Design review of a minibinder against a universal stress protein

A loop tyrosine is the landmark of this site on the target, a universal stress protein from Latilactobacillus. Beside its loop lie a helical surface rich in acidic residues and a largely hydrophobic strand.

Target sequence: MADNYQRILVGLDGSTIAQQAFEEAVAVAKRNRAALFIASIVPDNEYASVAVGASMQMIDAETAEAEKRVHEATRYAEEHGVTKVVPIVRVADPRRALAETLPVDYHIDLIMLGITGKGVIQRLLVGSVAQYVSRHATTNVMLVKQRTLQEPVATEEK

Starting binder, 91 residues: DSWLELRKTFLRQRIEHHIELVEKLLKDPLYARPEHKRQFYGFKAEFQDLLKQVKEAKNLEELEKVRQAYIRAKERFLRQADENAEELLSQ

Folding the sequences together gives this model.
């Protein structure tokens, strides 16, 4: 038996890489009969004390998108056999939330992330969130790389 | 049922975020005036009551009423915070 992870946190930011990391996390959670914590972090990018209303309009829109994303991910995980799914949407710094706050609060024993995030210039980079989490988390971290093979549809369905 | 509980989870999280924002503003030196603090404490109490209403909602119809009340409270809070900031900038 490989490592027996029981409380898995996966980050979901809307990128293709994060979606691949999430699908792998579902597979790991199913195999280990683990709880899967699905987190989408809306960057808080500092509220200006003098423009709180305008800042919150942007954050509200991003939060609605994150909620939709986490809702769809929760249904996917349940349909694929994960019996305990914990949806998380937070307005925070993604680096600290995924490396420190959420793992402590939820007693996470494995963090799974895509190696890059949204808007990152391609295959030669490790995203800033992935770099930070790898260096600062005290919890085991798995970085999922961009899939580079043509996968038959049958091997990825069901 | 799982749809009701998911909707409650997301609404609870939004309300908790606004409580955290109020607490952040209460600690901000910009808002040191007693009237600003009184207003912000009032909004914090209102959001805390909405959290209780989320917990107590028994169906989607009741939860929708709480969500609408949250939207109205949020809009009043954000408007007041911006007005307080503008007042301070006018010196």
């Amino acid at each position: 038996m490989a490592d027996n992870y029981q409380r898995i946190l996966v980050g979901l930011d809307g990128s293709t890489i994060a979606q691949q990391a999430f699908e792998e996390a579902v597979a790991v959670a199913k195999r280990n009969r683990a709880a899967l914590f699905i987190a989408s972090i809306v960057p808080d990018n500092e509220y200006a004390s003098v423009a709180v209303g305008a800042s919150m309009q942007m954050i509200d829109a991003e939060t609605a998108e994150a909620e939709k994303r986490v809702h769809e991910a929760t249904r996917y995980a349940e349909e694929h056999g994960v019996t305990k799914v914990v949806p998380i949407v937070r307005v925070a710094d993604p680096r600290r939330a995924l490396a420190e706050t959420l793992p402590v609060d939820y007693h996470i024993d494995l963090i799974m992330l895509g190696i890059t995030g949204k808007g990152v210039i391609q295959r030669l980079l490790v995203g800033s969130v992935a770099q930070y989490v790898s260096r600062h988390a005290t919890t085991n971290v798995m970085l999922v790389k961009q899939r580079t093979l043509q996968e038959p549809v049958a091997t990825e369905e069901k | 049922d799982s749809w009701l509980e998911l909707r409650k989870t997301f609404l609870r999280q939004r309300i908790e975020h606004h409580i955290e924002l109020v607490e952040k503003l209460l600690k901000d030196p910009l808002y040191a005036r007693p009237e600003h603090k009184r207003q912000f404490y009032g909004f914090k109490a209102e959001f805390q009551d909405l959290l209780k209403q989320v917990k107590e909602a028994k169906n989607l119809e009741e939860l929708e009423k709480v969500r609408q009340a949250y939207i109205r409270a949020k809009e009043r809070f954000l408007r007041q915070a911006d007005e307080n900031a503008e007042e301070l900038l006018s010196q």

The starting binder lays helix 1 along the target's helical surface and strand, reaching that tyrosine, Y47. The binder's next loop meets target S49, and helix 3 makes contacts from target V50 to D60. All structures and binding outcomes here come from computation, and none has been measured.

Design 1. H17L is predicted to weaken binding relative to the start. In helix 1, binder H17 hydrogen-bonds to target Y47 and rests against M56 and V91. Leucine offers similar bulk but no polar group, which may explain the loss, although the variant cannot be placed reliably on the target. H17 stays.

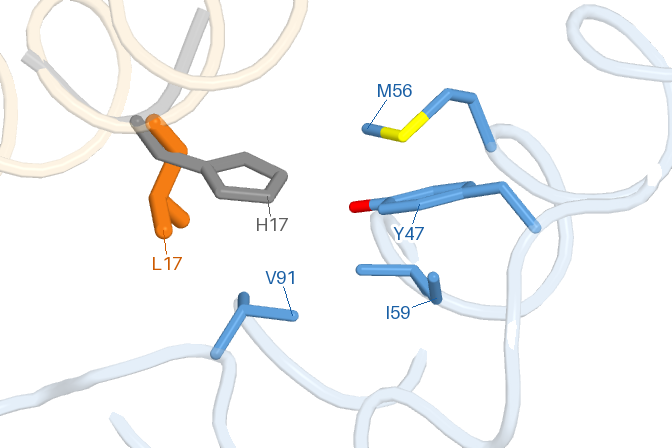
H17L laid onto the earlier design's pose, with the old side chain in gray, the new one in orange and target Y47, M56, I59 and V91 in blue. Only one of the repeated predictions is pictured each time, with dashes for its possible hydrogen bonds; the discussion ignores those that don't recur across predictions.

Design 2. After R14T, modelled binding deteriorates sharply. Binder R14 extends from helix 1 across target T63 to form a salt bridge with E67. The variant's pose is uncertain, but a short, neutral threonine probably lacks the reach and charge that suit this acidic surface. The edit is dropped.

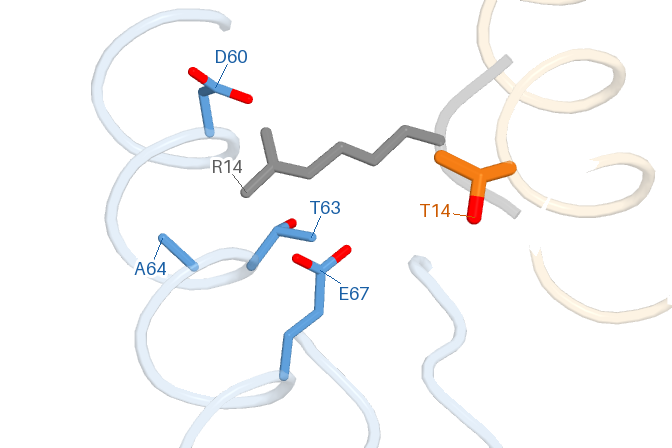
R14T with target D60, T63, A64 and E67.

Design 3. Next to the running best, the Q13V variant is predicted to bind worse. Binder Q13, in helix 1, hydrogen-bonds to the target strand's backbone at P87 and V89. Valine branches close to its own backbone and may fit awkwardly against that strand, though there is no dependable structure to confirm it. Q13 stays.

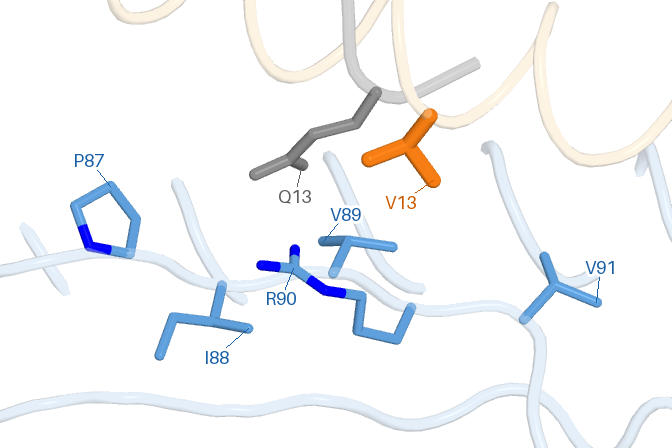
Q13V beside target P87, I88, V89, R90 and V91.

Design 4. After F10L, the binder is expected to show a large loss in affinity. Binder F10, in helix 1, sits between target E67 and V70 on the helix and P87 and V89 on the strand. The variant has no well-defined pose; leucine, though hydrophobic, is plausibly too small to span this junction. F10 is retained.

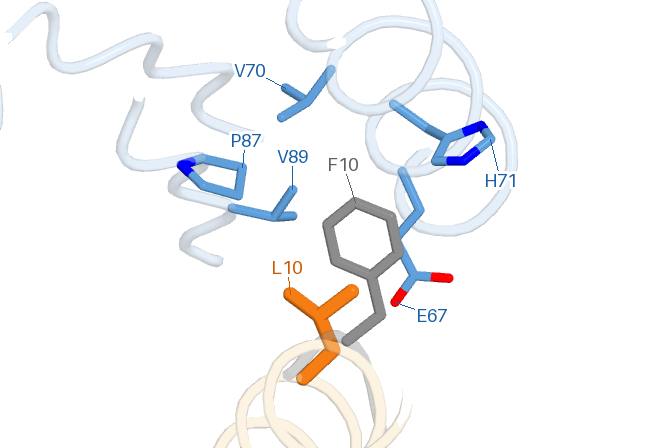
F10L among target E67, V70, H71, P87 and V89.

Design 5. The edit is L21K, and the result is a much looser predicted binder than the running best. Binder L21, late in helix 1, lies against target Y47 and M56. Lysine would bring a charge into this nonpolar contact, a likely penalty, although its actual placement is unresolved. L21 stays.

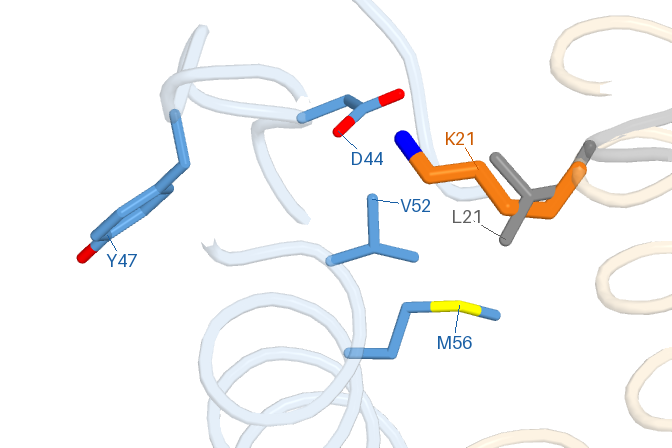
L21K with target D44, Y47, V52 and M56.

Design 6. Think of Q13P as a major downgrade to predicted binding. Proline removes the binder amide that reaches the backbone of target P87 and V89. It also lacks a backbone NH and may distort helix 1 in the middle of its binding face. No reliable complex emerges, and the edit is discarded.

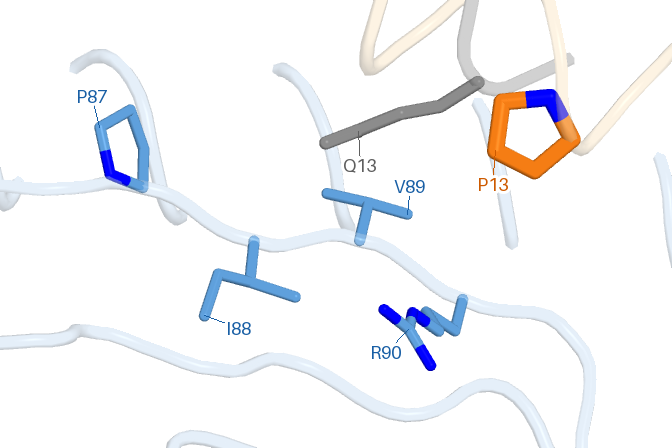
Q13P beside target P87, I88, V89 and R90.

Design 7. F10R is predicted to weaken binding greatly. Arginine could in principle pair with target E67, but the binder ring it replaces also covers V70, P87 and V89. Those nonpolar residues probably make poor neighbours for a charge, though the variant's pose is too uncertain to tell. F10 stays.

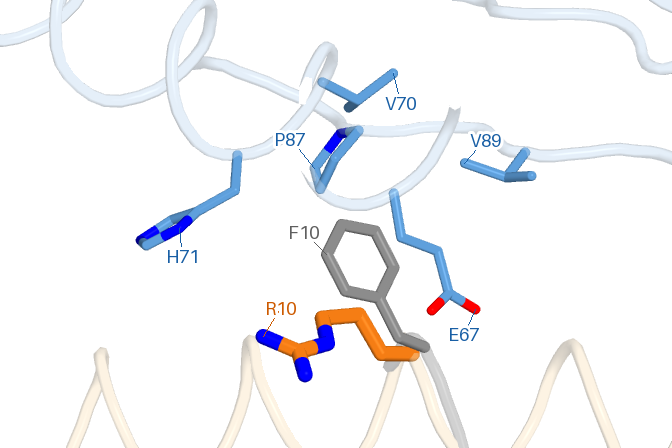
F10R laid onto the earlier design's pose, with target E67, V70, H71, P87 and V89.

Design 8. With F10N, computed binding falls steeply. A small polar amide replaces the binder ring against target V70, P87 and V89, and no clear binding mode results. Together with leucine and arginine, this suggests that the position needs both size and hydrophobicity. The edit is dropped.

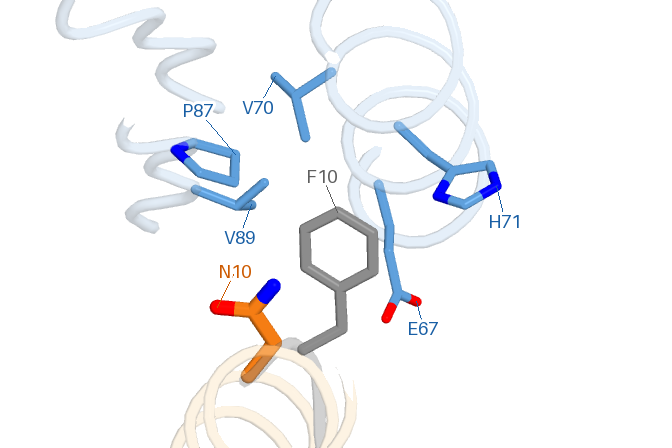
F10N among target E67, V70, H71, P87 and V89.

Design 9. Compared with the running best, the L30Q variant is predicted to bind far worse. Binder L30, in the loop after helix 1, only grazes target S49 and V50, and the variant cannot be positioned with confidence. Such slight contacts do not explain so large a loss. The start remains the running best.

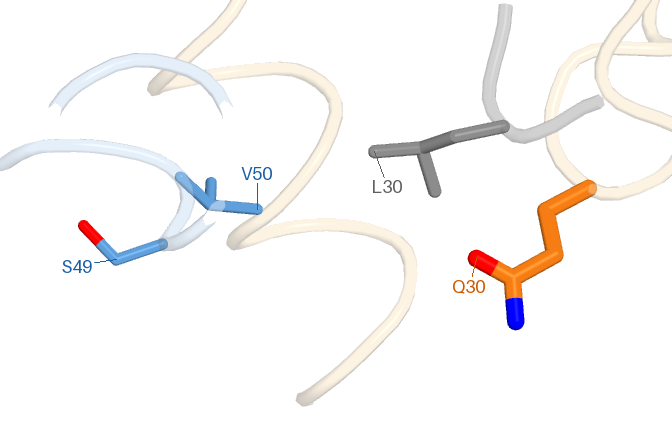
L30Q near target S49 and V50.

Design 10. After W3E, the binder is expected to show a large gain in affinity. Near the start of helix 1, binder W3 leans against target H71, whereas glutamate hydrogen-bonds to it. Elsewhere, binder R14 adds a salt bridge to target D60, and binder F10 loses touch with target P87. A polar partner may suit the histidine better, and the changes along the helix may also contribute. W3E is carried forward.

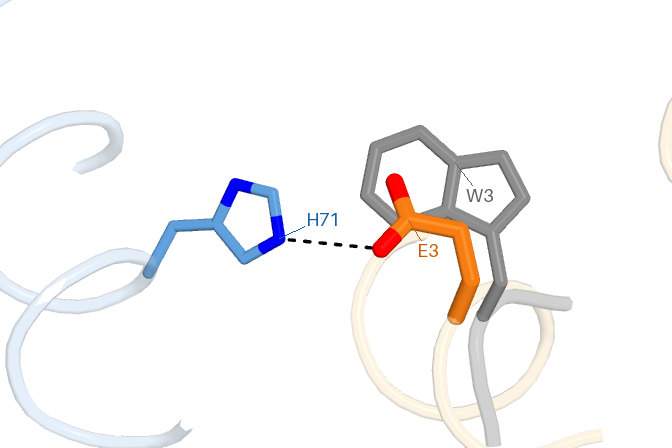
W3E next to target H71.

Design 11. The edit is L6F, and it gives a looser predicted binder than the running best. Binder L6, in helix 1, contacts target H71 and P87. Phenylalanine keeps these and adds T74, while binder F10 regains target P87. However, binder E3 loses its hydrogen bond to target H71, which may outweigh the added packing. L6 stays.

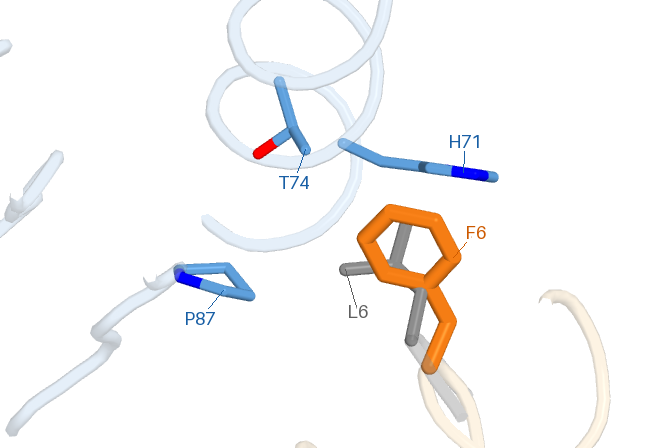
L6F with target H71, T74 and P87.

Design 12. Think of Q13G as roughly neutral for predicted binding. Glycine gives up the hydrogen bonds to the backbone of target P87 and V89 and makes no lasting contact, while binder F10 parts from target H71. Those bonds therefore look dispensable, at least with E3 present. The valine and proline losses more likely reflect awkward shape or helix distortion. The running best keeps Q13.

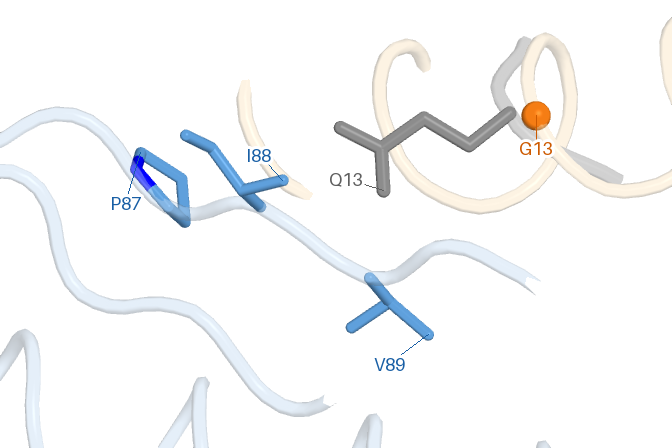
Q13G beside target P87, I88 and V89.

Design 13. H18Y is predicted to strengthen binding. Binder H18, in helix 1, only brushes target M56. Tyrosine lies against both M56 and D60 and hydrogen-bonds to D60, so its longer reach seems to suit this mixed nonpolar and acidic patch. Binder L78 also gains contact with target V52, while binder H17 loses target M56. H18Y joins W3E in the running best.

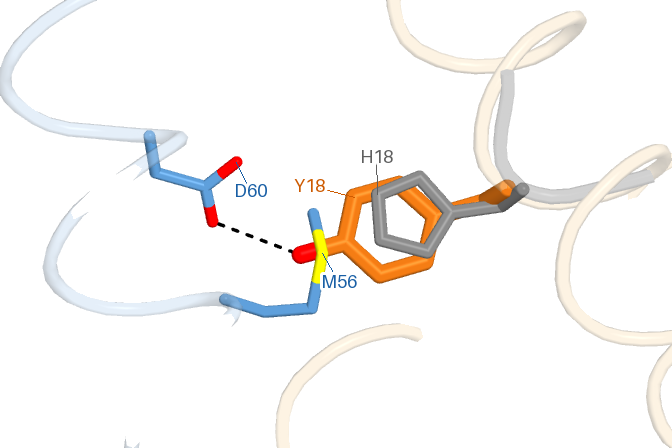
H18Y with target M56 and D60.

Design 14. After R14H, modelled binding deteriorates severely. Histidine still touches target T63 but loses the arginine's salt bridges to D60 and E67, presumably because it is shorter and mostly uncharged. Binder Q13 also loses its hydrogen bond to the backbone of target P87, although binder F10 regains contact with that proline. R14 stays.

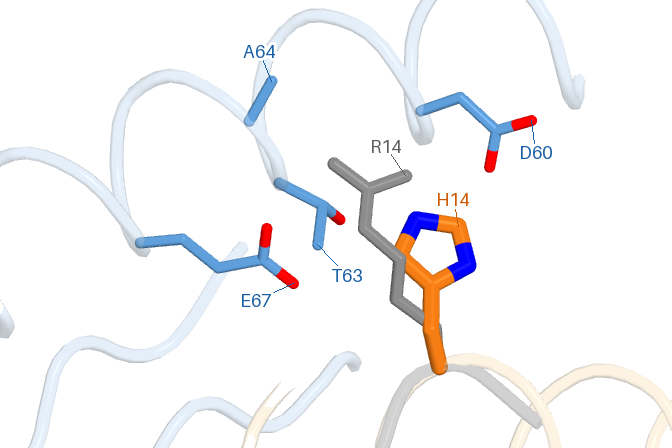
R14H with target D60, T63, A64 and E67.

Design 15. Next to the running best, the D1M variant is predicted to bind better. Binder D1, at the amino terminus, has no persistent contact with the target. Methionine settles against target P87, and its backbone hydrogen-bonds to R75 and E78. The hydrophobic side chain may anchor the terminus where those bonds can form, and removing a negative charge near target E78 could also help. D1M is carried forward.

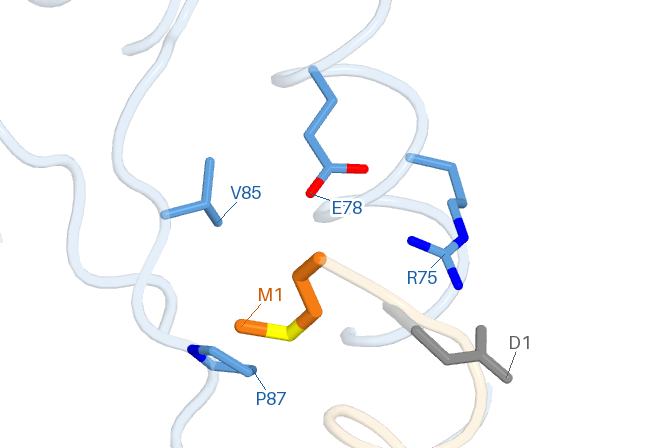
D1M with the old binder laid onto the new pose, near target R75, E78, V85 and P87.

Design 16. After R14T, now alongside D1M, W3E and H18Y, the binder is expected to lose affinity relative to the running best. Here binder R14 contacts target T63 and forms a salt bridge with E67. Threonine replaces these with a hydrogen bond to E67, and binder F10 regains target P87. The penalty is milder than in design 2, perhaps because the other edits steady the interface, but a neutral hydroxyl still seems a poor substitute for the charge. R14 is retained.

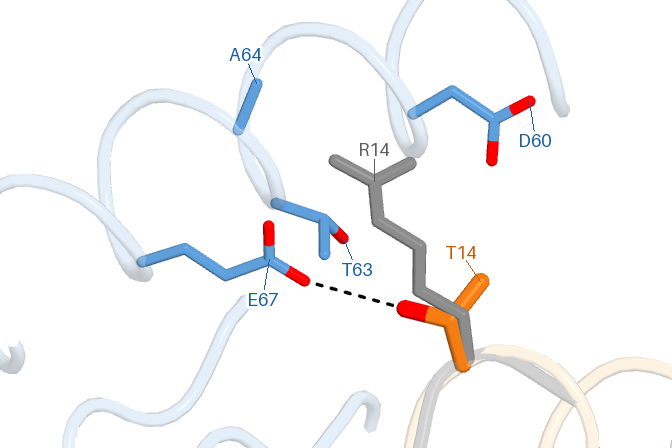
R14T beside target D60, T63, A64 and E67.

The best design overall is design 15, which combines D1M, W3E and H18Y. It is predicted to bind far better than the start, and its interface is modelled with confidence.

Final binder: MSELELRKTFLRQRIEHYIELVEKLLKDPLYARPEHKRQFYGFKAEFQDLLKQVKEAKNLEELEKVRQAYIRAKERFLRQADENAEELLSQ

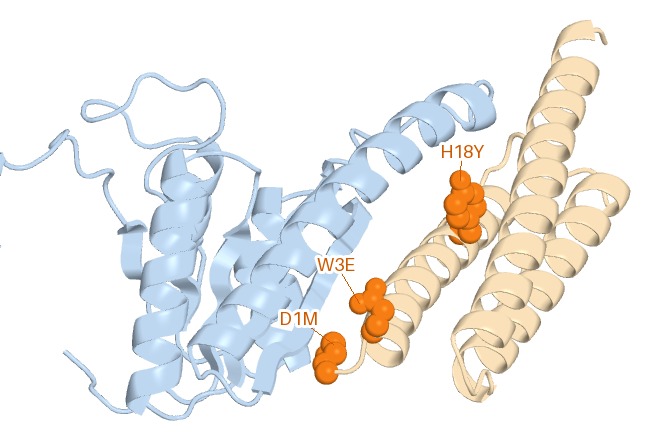
The whole final complex, with the target in pale blue, the binder in pale orange and the side chains from D1M, W3E and H18Y as orange spheres.

For this target, the predictions favor an interface built on binder helix 1. Position 10 suits a large hydrophobic ring against target V70 and V89, position 14 a long, positive side chain reaching target E67, and position 21 a nonpolar one against target Y47 and M56. Around that core, they favor methionine at binder position 1 over target P87, glutamate at 3 to pair with target H71 and R75, and tyrosine at 18 across target M56 and D60.

Histidine is preferred to leucine at binder position 17, although in the final model it contacts only target V91. Binder L30 is also worth keeping, for reasons its contacts leave unclear. In helix 3, binder K74 pairs with target D60, while binder L78, D82 and A85 cover the target stretch from V50 to M56. Binder D28 and Y31 hydrogen-bond to target S49. No edit tests these helix 3 or S49 contacts, so their weight is unknown.

The predictions argue against smaller or charged residues at binder position 10, short neutral ones at 14, lysine at 21 and added aromatic bulk at 6. Position 13 can apparently do without its hydrogen bonds, but valine and especially proline are disfavored there.